# Reading a nanobody interface on a PaaI family thioesterase

Target, a PaaI family thioesterase from Actinomycetes: MSGFIDHIGIDGSGEHQTLRTDERHRNASGGVQGGVIATLMDTAMGRAVSEGLDEGRVAMTLQLSISYLNRAEVGDVLTGIGRVRKRSKEITFVDADVVNQDGVEVAHGTATFTSTQPR

Starting nanobody (VHH): QVQLVESGGGLVQAGGSLRLSCAASGFTIRKSLAYWYRQAPGKEREWVAAILIKGPRTRYADSVKGRFTISRDNAKNTVYLQMNSLKPEDTAVYYCNVIRVGRGEPAQDYWGQGTQVTVSA

Predicted starting complex, target first:
């Protein structure tokens, strides 16, 4: 787990990344900051990509597009669910949803990823 | 205690239809996310369709859009995949996946054993 992922509080121990939101995640309007949701989504996507990579390669985000569909409230438990749409030679296309504890779709995203060997 | 059982697969000619069922026991699907995946021999498992909870939201892989419909019947605790205009390329084992979310434990991910769909030319 990275320092930023740990700092945000994303729990990757289960089959899907989860985040128990609290005051650290509050935006100016009182809901959950969109950047927090984006971080959860990117992490879930990267995990989905990584599950198909050769040993020693890591997933790297090239592009991420997010639609914020429903408000998330502080105190919500959010789950990121990434899905590979297609793997090509150098590019992997990924979808993801972020849902709350009631199954409400907070956000949907699409992304492109590549892979690289770690430095 | 918790089970997902797929049924409804079989052999069908191209252009035909099948309806797959995914019956859940040991929990209620009413507050769960449901997905269908498929895996052809020698290929990676691929996502096919999803159905979310609030205001039934469905999404489909491009390869099946307009031909397949995912649905749920909460009273029967069952998720369905209606497959129309079937093509030989749809031949695969189809898997039901249900994800329970909540405030307690981390999201719980359940899979069925799969049901074979074979589409002949």
């Amino acid at each position: 787990m990275s320092g930023f992922i740990d700092h945000i509080g994303i729990d990757g121990s289960g089959e899907h990344q989860t985040l128990r939101t609290d005051e650290r995640h509050r935006n100016a309007s009182g809901g959950v900051q969109g950047g927090v949701i984006a971080t959860l989504m990117d992490t879930a996507m990267g995990r989905a990509v990584s599950e198909g990579l050769d040993e020693g390669r890591v997933a790297m985000t090239l592009q991420l597009s997010i639609s914020y569909l429903n408000r998330a409230e502080v105190g919500d438990v959010l789950t990121g669910i990434g899905r590979v749409r297609k793997r090509s030679k150098e590019i992997t296309f990924v979808d993801a949803d972020v849902v709350n504890q009631d199954g409400v779709e907070v956000a949907h995203g699409t992304a492109t990823f590549t892979s690289t060997q770690p430095r | 205690q918790v089970q997902l059982v797929e049924s409804g697969g079989g052999l069908v000619q191209a252009g035909g239809s099948l309806r797959l069922s995914c019956a859940a026991s040991g929990f209620t699907i009413r507050k769960s996310l449901a997905y269908w995946y498929r895996q052809a021999p020698g290929k990676e498992r691929e996502w096919v369709a999803a159905i979310l909870i609030k205001g039934p939201r469905t999404r489909y892989a491009d390869s099946v859009k307009g031909r397949f419909t995912i649905s749920r019947d909460n009273a029967k605790n069952t998720v369905y995949l209606q497959m129309n205009s079937l093509k030989p390329e749809d031949t695969a084992v189809y898997y039901c996946n249900v994800i329970r979310v909540g405030r307690g434990e981390p999201a719980q991910d359940y899979w069925g054993q799969g049901t074979q769909v074979t589409v002949s030319a």

The nanobody sits on target strands bearing Ile81, Arg83, Asp97, Val99 and His108, and on neighbouring loops, including Glu15–His16 and Asn100–Glu105. Numbering is sequential along each chain, with no antibody scheme. Every structure and outcome here is a computational prediction, and none comes from an assay.

Each step makes one or two replacements in the parent, the best design up to that point.

## The CDRs against the target's strands

Q: Binder Val101, in CDR3, rests against target Gln101. Is V101S predicted to gain affinity?

A: No, predicted affinity falls sharply, and the parent stays. The variant has no reliably modelled position on the target. Small, polar serine probably cannot supply valine's nonpolar contact with the glutamine.

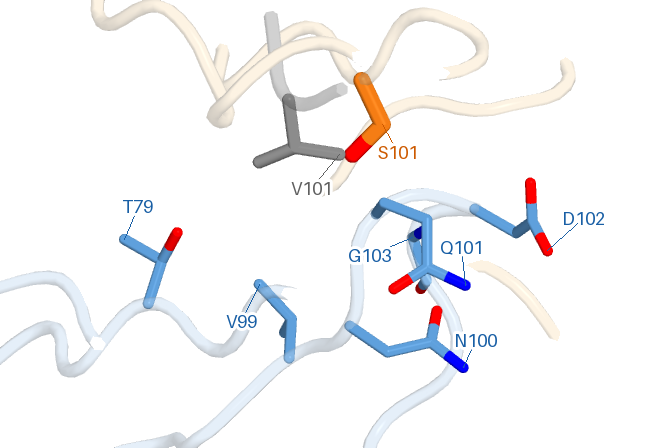
V101S near target Thr79, Val99 and Gln101, with the old side chain gray, the new one orange and target residues blue. Dashes in these pictures mark polar contacts in a single prediction; the discussion ignores those that don't recur across predictions.

Q: Binder Leu52, in CDR2, lies against target Glu105. Plainly, does L52F help or harm predicted binding?

A: It helps, and the variant becomes the parent. Phe52 touches target Asp97 and Val99 as well as Glu105. Binder Tyr35 gains contact with target Ile81 and a hydrogen bond to Asp97, while binder Ile53 forms a backbone hydrogen bond with target Gly103. The broad ring likely covers this patch more fully and settles its neighbours.

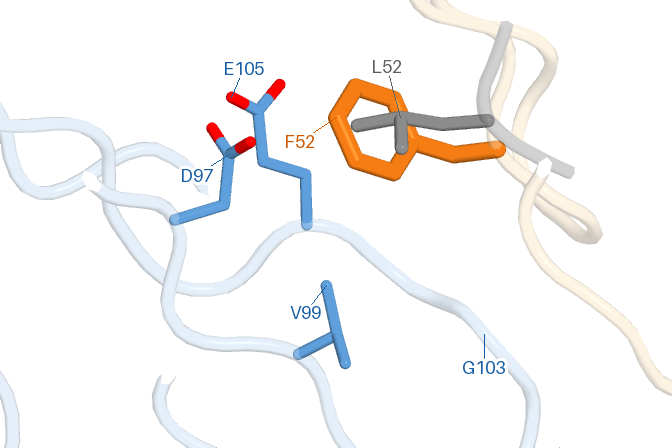
L52F beside target Asp97, Val99 and Glu105.

Q: Binder Ile99, in CDR3, contacts target His16 and Ile81. True or false: I99Y is expected to outperform the parent?

A: False, it is predicted to underperform and is dropped. Tyrosine keeps both partners, and CDR3 adds a backbone hydrogen bond to target Gln101. However, binder Ile53 loses its contact with target Asp102 and its bond to Gly103. The larger ring may shift the nanobody at CDR2's expense.

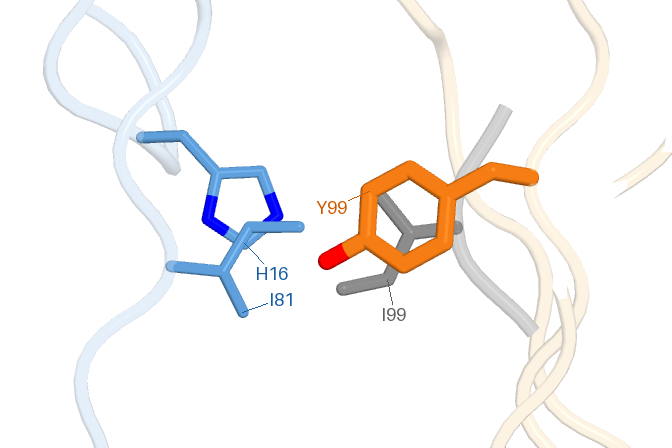
I99Y beside target His16 and Ile81.

Q: Binder Tyr35, assigned to CDR1, touches target Ile81 and hydrogen-bonds to Asp97. Is Y35R a weaker or stronger predicted partner?

A: Much weaker, it appears, so tyrosine stays. No dependable binding arrangement emerges. Arginine could in principle pair with target Asp97, but it gives up the ring beside Ile81 and may be repelled by target Arg83.

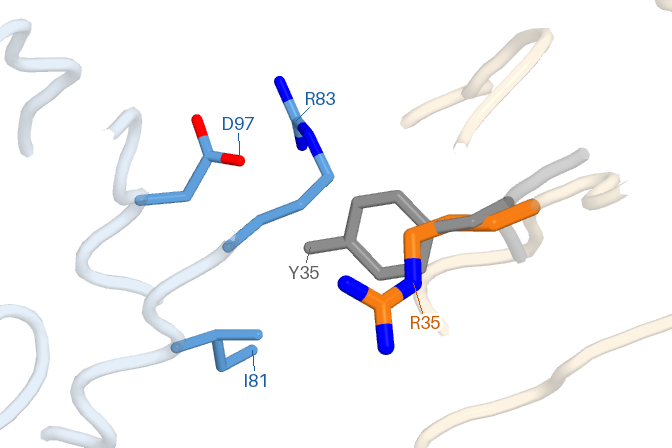
Y35R near target Ile81, Arg83 and Asp97.

Q: Binder Phe52 covers target Asp97, Val99 and Glu105. Is F52Y worth pursuing for binding?

A: No, it is predicted to bind worse. The added hydroxyl hydrogen-bonds to target Asp97, but binder Tyr35 loses its own bond to that residue. The ring also leaves target Val99, and binder Leu33 leaves target Gly103. The new bond seems to displace an existing one while costing nonpolar contact.

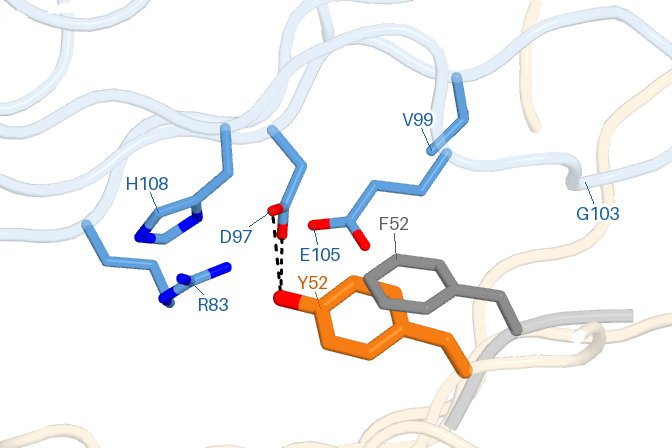
F52Y near target Asp97, Val99 and Glu105.

## The Asp97–His108 stretch and the CDR3 flank

Q: Binder Leu33, in CDR1, touches target Val99 and Gly103. Binder Arg57, in CDR2, contacts target Leu69 and forms a salt bridge with Glu105. Are L33H and R57I together predicted to gain affinity?

A: No, predicted affinity drops steeply, and neither is kept. The complex cannot be modelled with confidence. Histidine brings polarity to a nonpolar contact and isoleucine cannot form a salt bridge, so either could be responsible.

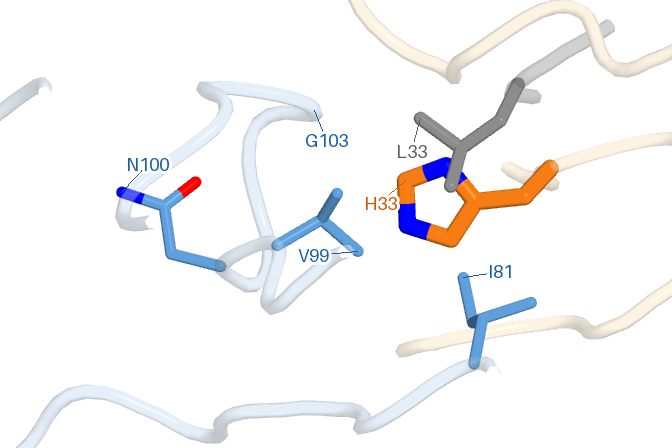
L33H, from the pair with R57I, near target Ile81, Val99 and Gly103.

Q: Binder Gly102, in CDR3, only grazes target Val77 and Gln101. Does G102Q help or harm predicted binding?

A: It harms it greatly, and glycine stays. The variant finds no convincing placement. Such slight contacts do not explain the loss, but the loop may need a backbone shape that glycine adopts more easily than other residues.

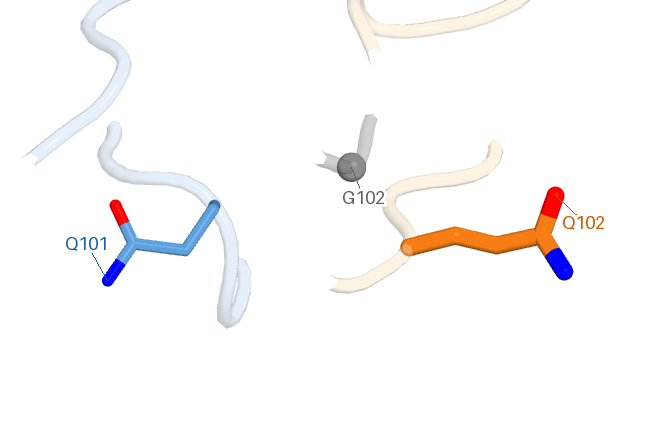
G102Q beside target Gln101.

Q: Binder Phe52 lies across target Val99 and two acidic residues, Asp97 and Glu105. True or false: F52K is expected to outperform the parent?

A: False, it is predicted to fall far short and is discarded. Lysine forms a salt bridge with target Asp97 but misses Val99, and binder Tyr35 loses its hold on target Ile81 and Asp97. As with tyrosine, a direct bond to the aspartate seems a poor trade for phenylalanine's packing.

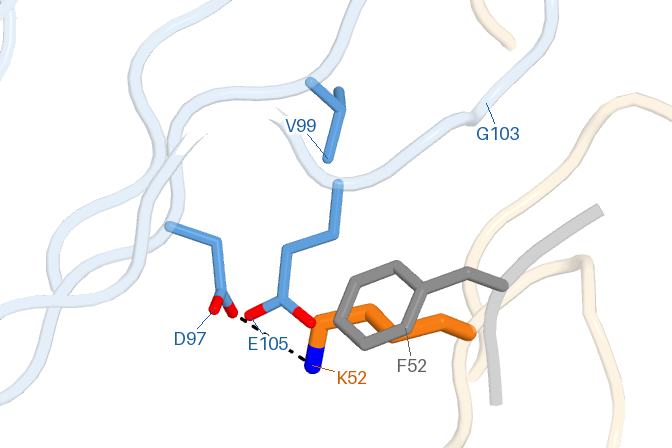
F52K near target Asp97, Val99 and Glu105.

Q: Binder Arg59, in CDR2, forms a salt bridge with target Glu105, and both touches and hydrogen-bonds to His108. Is R59N a weaker or stronger predicted partner?

A: Weaker, it appears, so arginine stays. Asparagine hydrogen-bonds to target Asp95 instead, while binder Phe52 loses target Val99 and binder Ile53 loses its bond to target Gly103. A short, neutral side chain probably cannot anchor CDR2 as well.

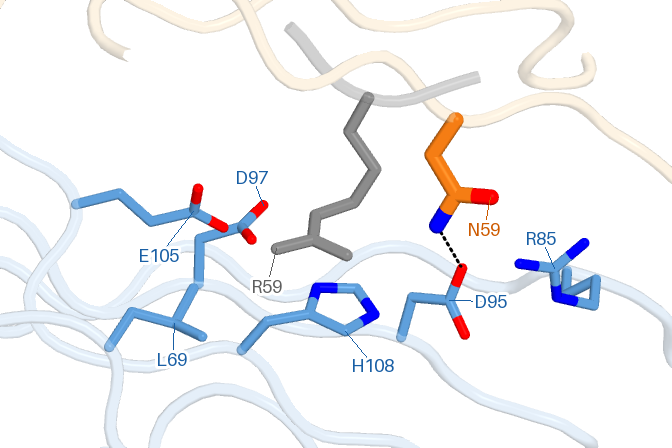
R59N near target Asp95, Glu105 and His108.

Q: Binder Ala107, in CDR3, brushes target Glu15, Thr18 and Thr79. Is A107N worth pursuing for binding?

A: No, predicted binding is worse. Asparagine leans on target His16 and hydrogen-bonds to its backbone, but the bonds from binder Tyr35 to target Asp97 and from binder Ile53 to target Gly103 disappear. This peripheral contact may pull the centre of the interface out of register.

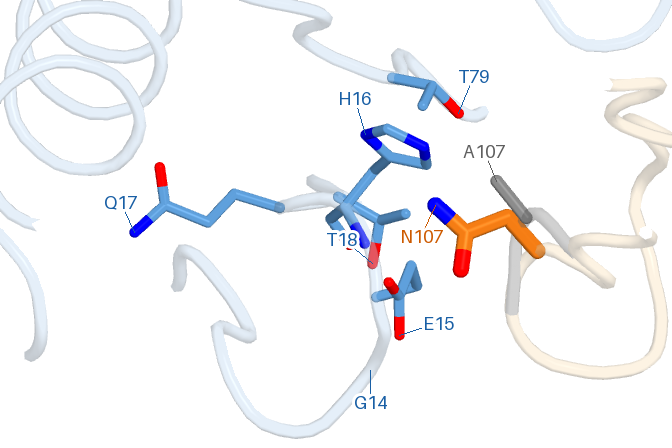
A107N near target Glu15, His16, Thr18 and Thr79.

## Around the target's Gly103 loop

Q: Binder Lys31, in CDR1, has no consistent target contact. Binder Ile53 touches target Asp102 and Gly103, with a backbone hydrogen bond to the latter. Are K31T and I53V together predicted to gain affinity?

A: Yes, predicted affinity improves, and both enter the parent. Thr31 has no regular partner either, Val53 keeps isoleucine's contacts, and binder Tyr35 loses target Ile81. The contacts do not explain the gain, and this step alone cannot assign it to either replacement.

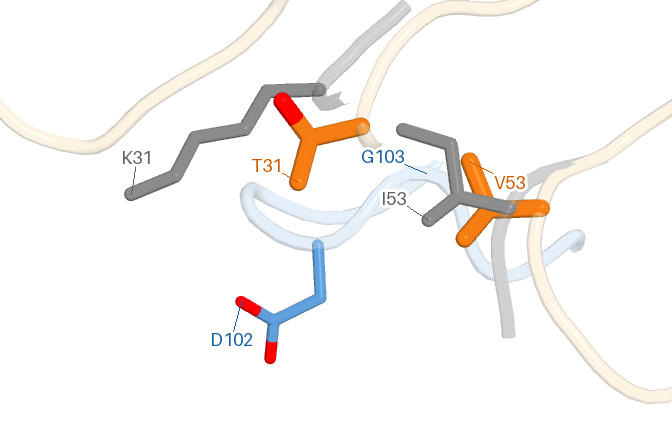
I53V and K31T, with target Asp102 and Gly103.

Q: Binder Val53 touches target Asp102 and bonds to the Gly103 backbone. With Thr31 retained, does V53I help or harm predicted binding?

A: It harms it, so valine stays. Isoleucine still touches target Gly103 but loses the backbone bond and the Asp102 contact, and binder Tyr35 loses its bond to target Asp97. This reversal shows that valine contributes, at least alongside Thr31. Being one carbon smaller may let the backbones meet more easily.

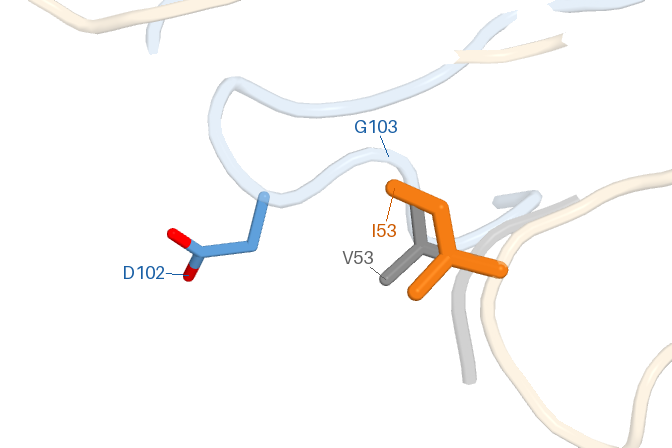
V53I beside target Asp102 and Gly103.

Q: Binder Phe52 spans target Asp97, Val99 and Glu105, while binder Gly102 lightly meets target Val77 and Gln101. True or false: F52V with G102R is expected to outperform the parent?

A: False, it is predicted to do far worse, and both are dropped. No trustworthy complex results. Valine probably covers too little of the patch, and arginine may disturb CDR3 as proposed for glutamine, but their effects cannot be separated.

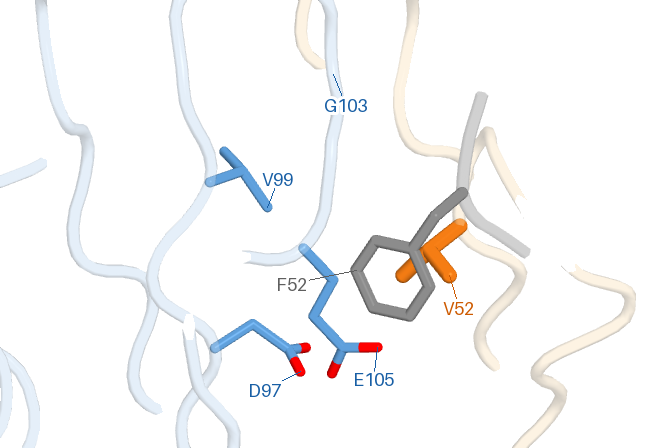
F52V, from the pair with G102R, near target Asp97, Val99 and Glu105.

## From His16 across the strands to His108

Q: Binder Ile99 contacts target His16 and Ile81, and binder Val101 contacts target Gln101. Is I99Y with V101Y a weaker or stronger predicted partner?

A: Much weaker, it appears, and the parent stands. Both tyrosines keep the old partners, and Tyr101 adds target Thr79. However, binder Arg103 loses target Gln101 and its hydrogen bonds to Arg20 and Gly75. The two rings may together displace the tip of CDR3.

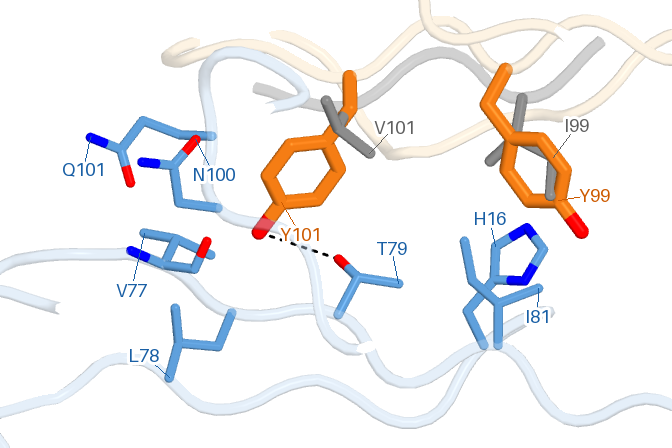
I99Y and V101Y near target His16, Thr79, Ile81 and Gln101.

Q: Binder Arg59 pairs with target Glu105 and hydrogen-bonds to His108. Is R59G worth pursuing for binding?

A: No, it is predicted to bind worse. Glycine makes no lasting contact. Binder Arg57 gains a salt bridge with target Asp97 and binder Lys54 a hydrogen bond to target Asn70, but binder Tyr35 loses its bond to that aspartate. The rearrangement apparently cannot replace arginine's reach and charge.

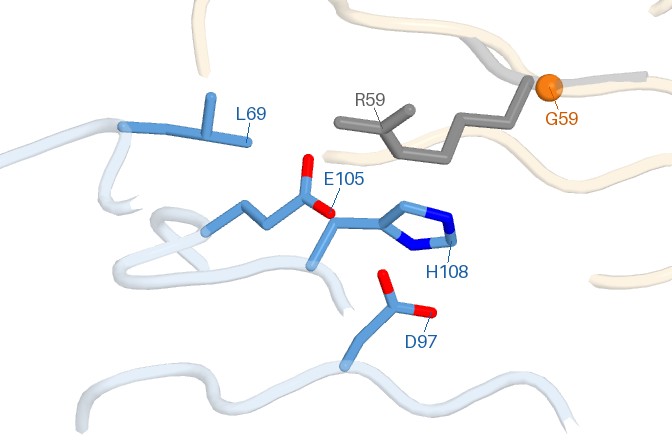
R59G near target Asp97, Glu105 and His108.

Q: Binder Leu33 sits against target Val99 and Gly103. Is L33V predicted to gain affinity?

A: Yes, predicted affinity improves, giving a new parent. Valine keeps both contacts, binder Thr31 now reaches target Asp102, and binder Tyr35 regains target Ile81. A shorter nonpolar side chain probably lets CDR1 settle closer.

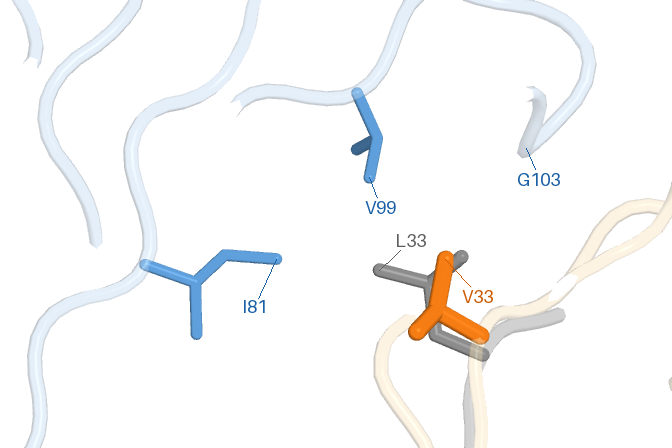
L33V near target Ile81, Val99 and Gly103.

Q: In CDR3, the backbone of binder Gly104 hydrogen-bonds to target Arg20, and binder Ala107 skims target Glu15, His16, Thr18 and Thr79. Do G104L and A107T together help or harm predicted binding?

A: Neither, really, so the parent stays. Leu104 loses the bond and only grazes target Arg20, while Thr107 contacts target His16 and Thr79 and hydrogen-bonds to the latter. A loss and a gain may cancel, or both may matter little.

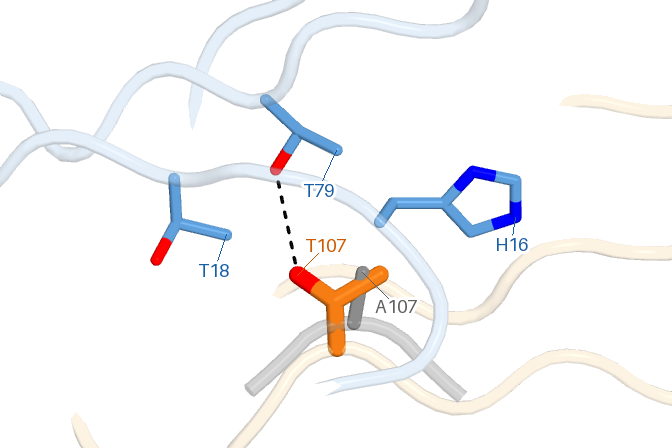
A107T, from the pair with G104L, near target His16, Thr18 and Thr79.

## The whole interface

The best design carries K31T, L33V, L52F and I53V. Its interface is modelled with confidence, and it is predicted to bind far better than the starting nanobody.

Final sequence: QVQLVESGGGLVQAGGSLRLSCAASGFTIRTSVAYWYRQAPGKEREWVAAIFVKGPRTRYADSVKGRFTISRDNAKNTVYLQMNSLKPEDTAVYYCNVIRVGRGEPAQDYWGQGTQVTVSA

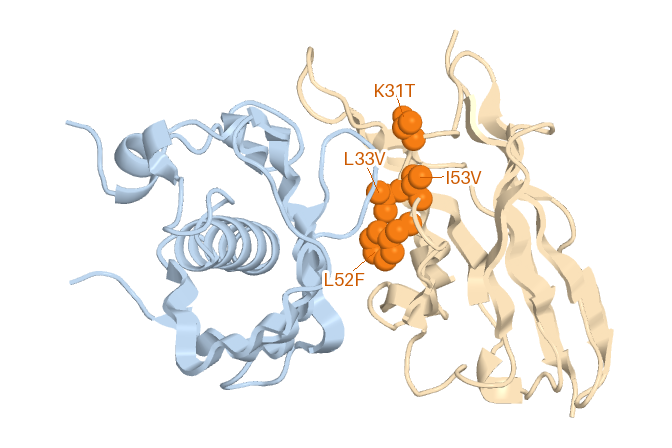
The final complex, with the target pale blue, the binder pale orange and side chains that differ from the start as orange spheres.

At the centre, the predictions favor two aromatic binder residues: Phe52 over target Asp97, Val99 and Glu105, and Tyr35 touching target Ile81 and bonding to Asp97. Against the target's Gly103 loop they favor compact valines at binder positions 33 and 53, with the backbone of Val53 bonded to that glycine. Binder Arg59 supplies a long, positive side chain for target Glu105 and His108. Binder Arg57 also pairs with Glu105, though it is never tested alone.

In CDR3, the predictions favor modest, branched nonpolar residues, Ile99 against target His16 and Ile81 and Val101 against target Gln101. Glycine is preferred at binder position 102, next to the Arg103 that bonds to target Arg20 and Gly75.

On the binder, they argue against hydroxyls or charges at 52, arginine at 35, shortening 59, serine at 101 and extra bulk at 99 or 102. A new hydrogen bond or salt bridge repeatedly accompanies weaker predicted binding when it comes at the cost of the central contacts.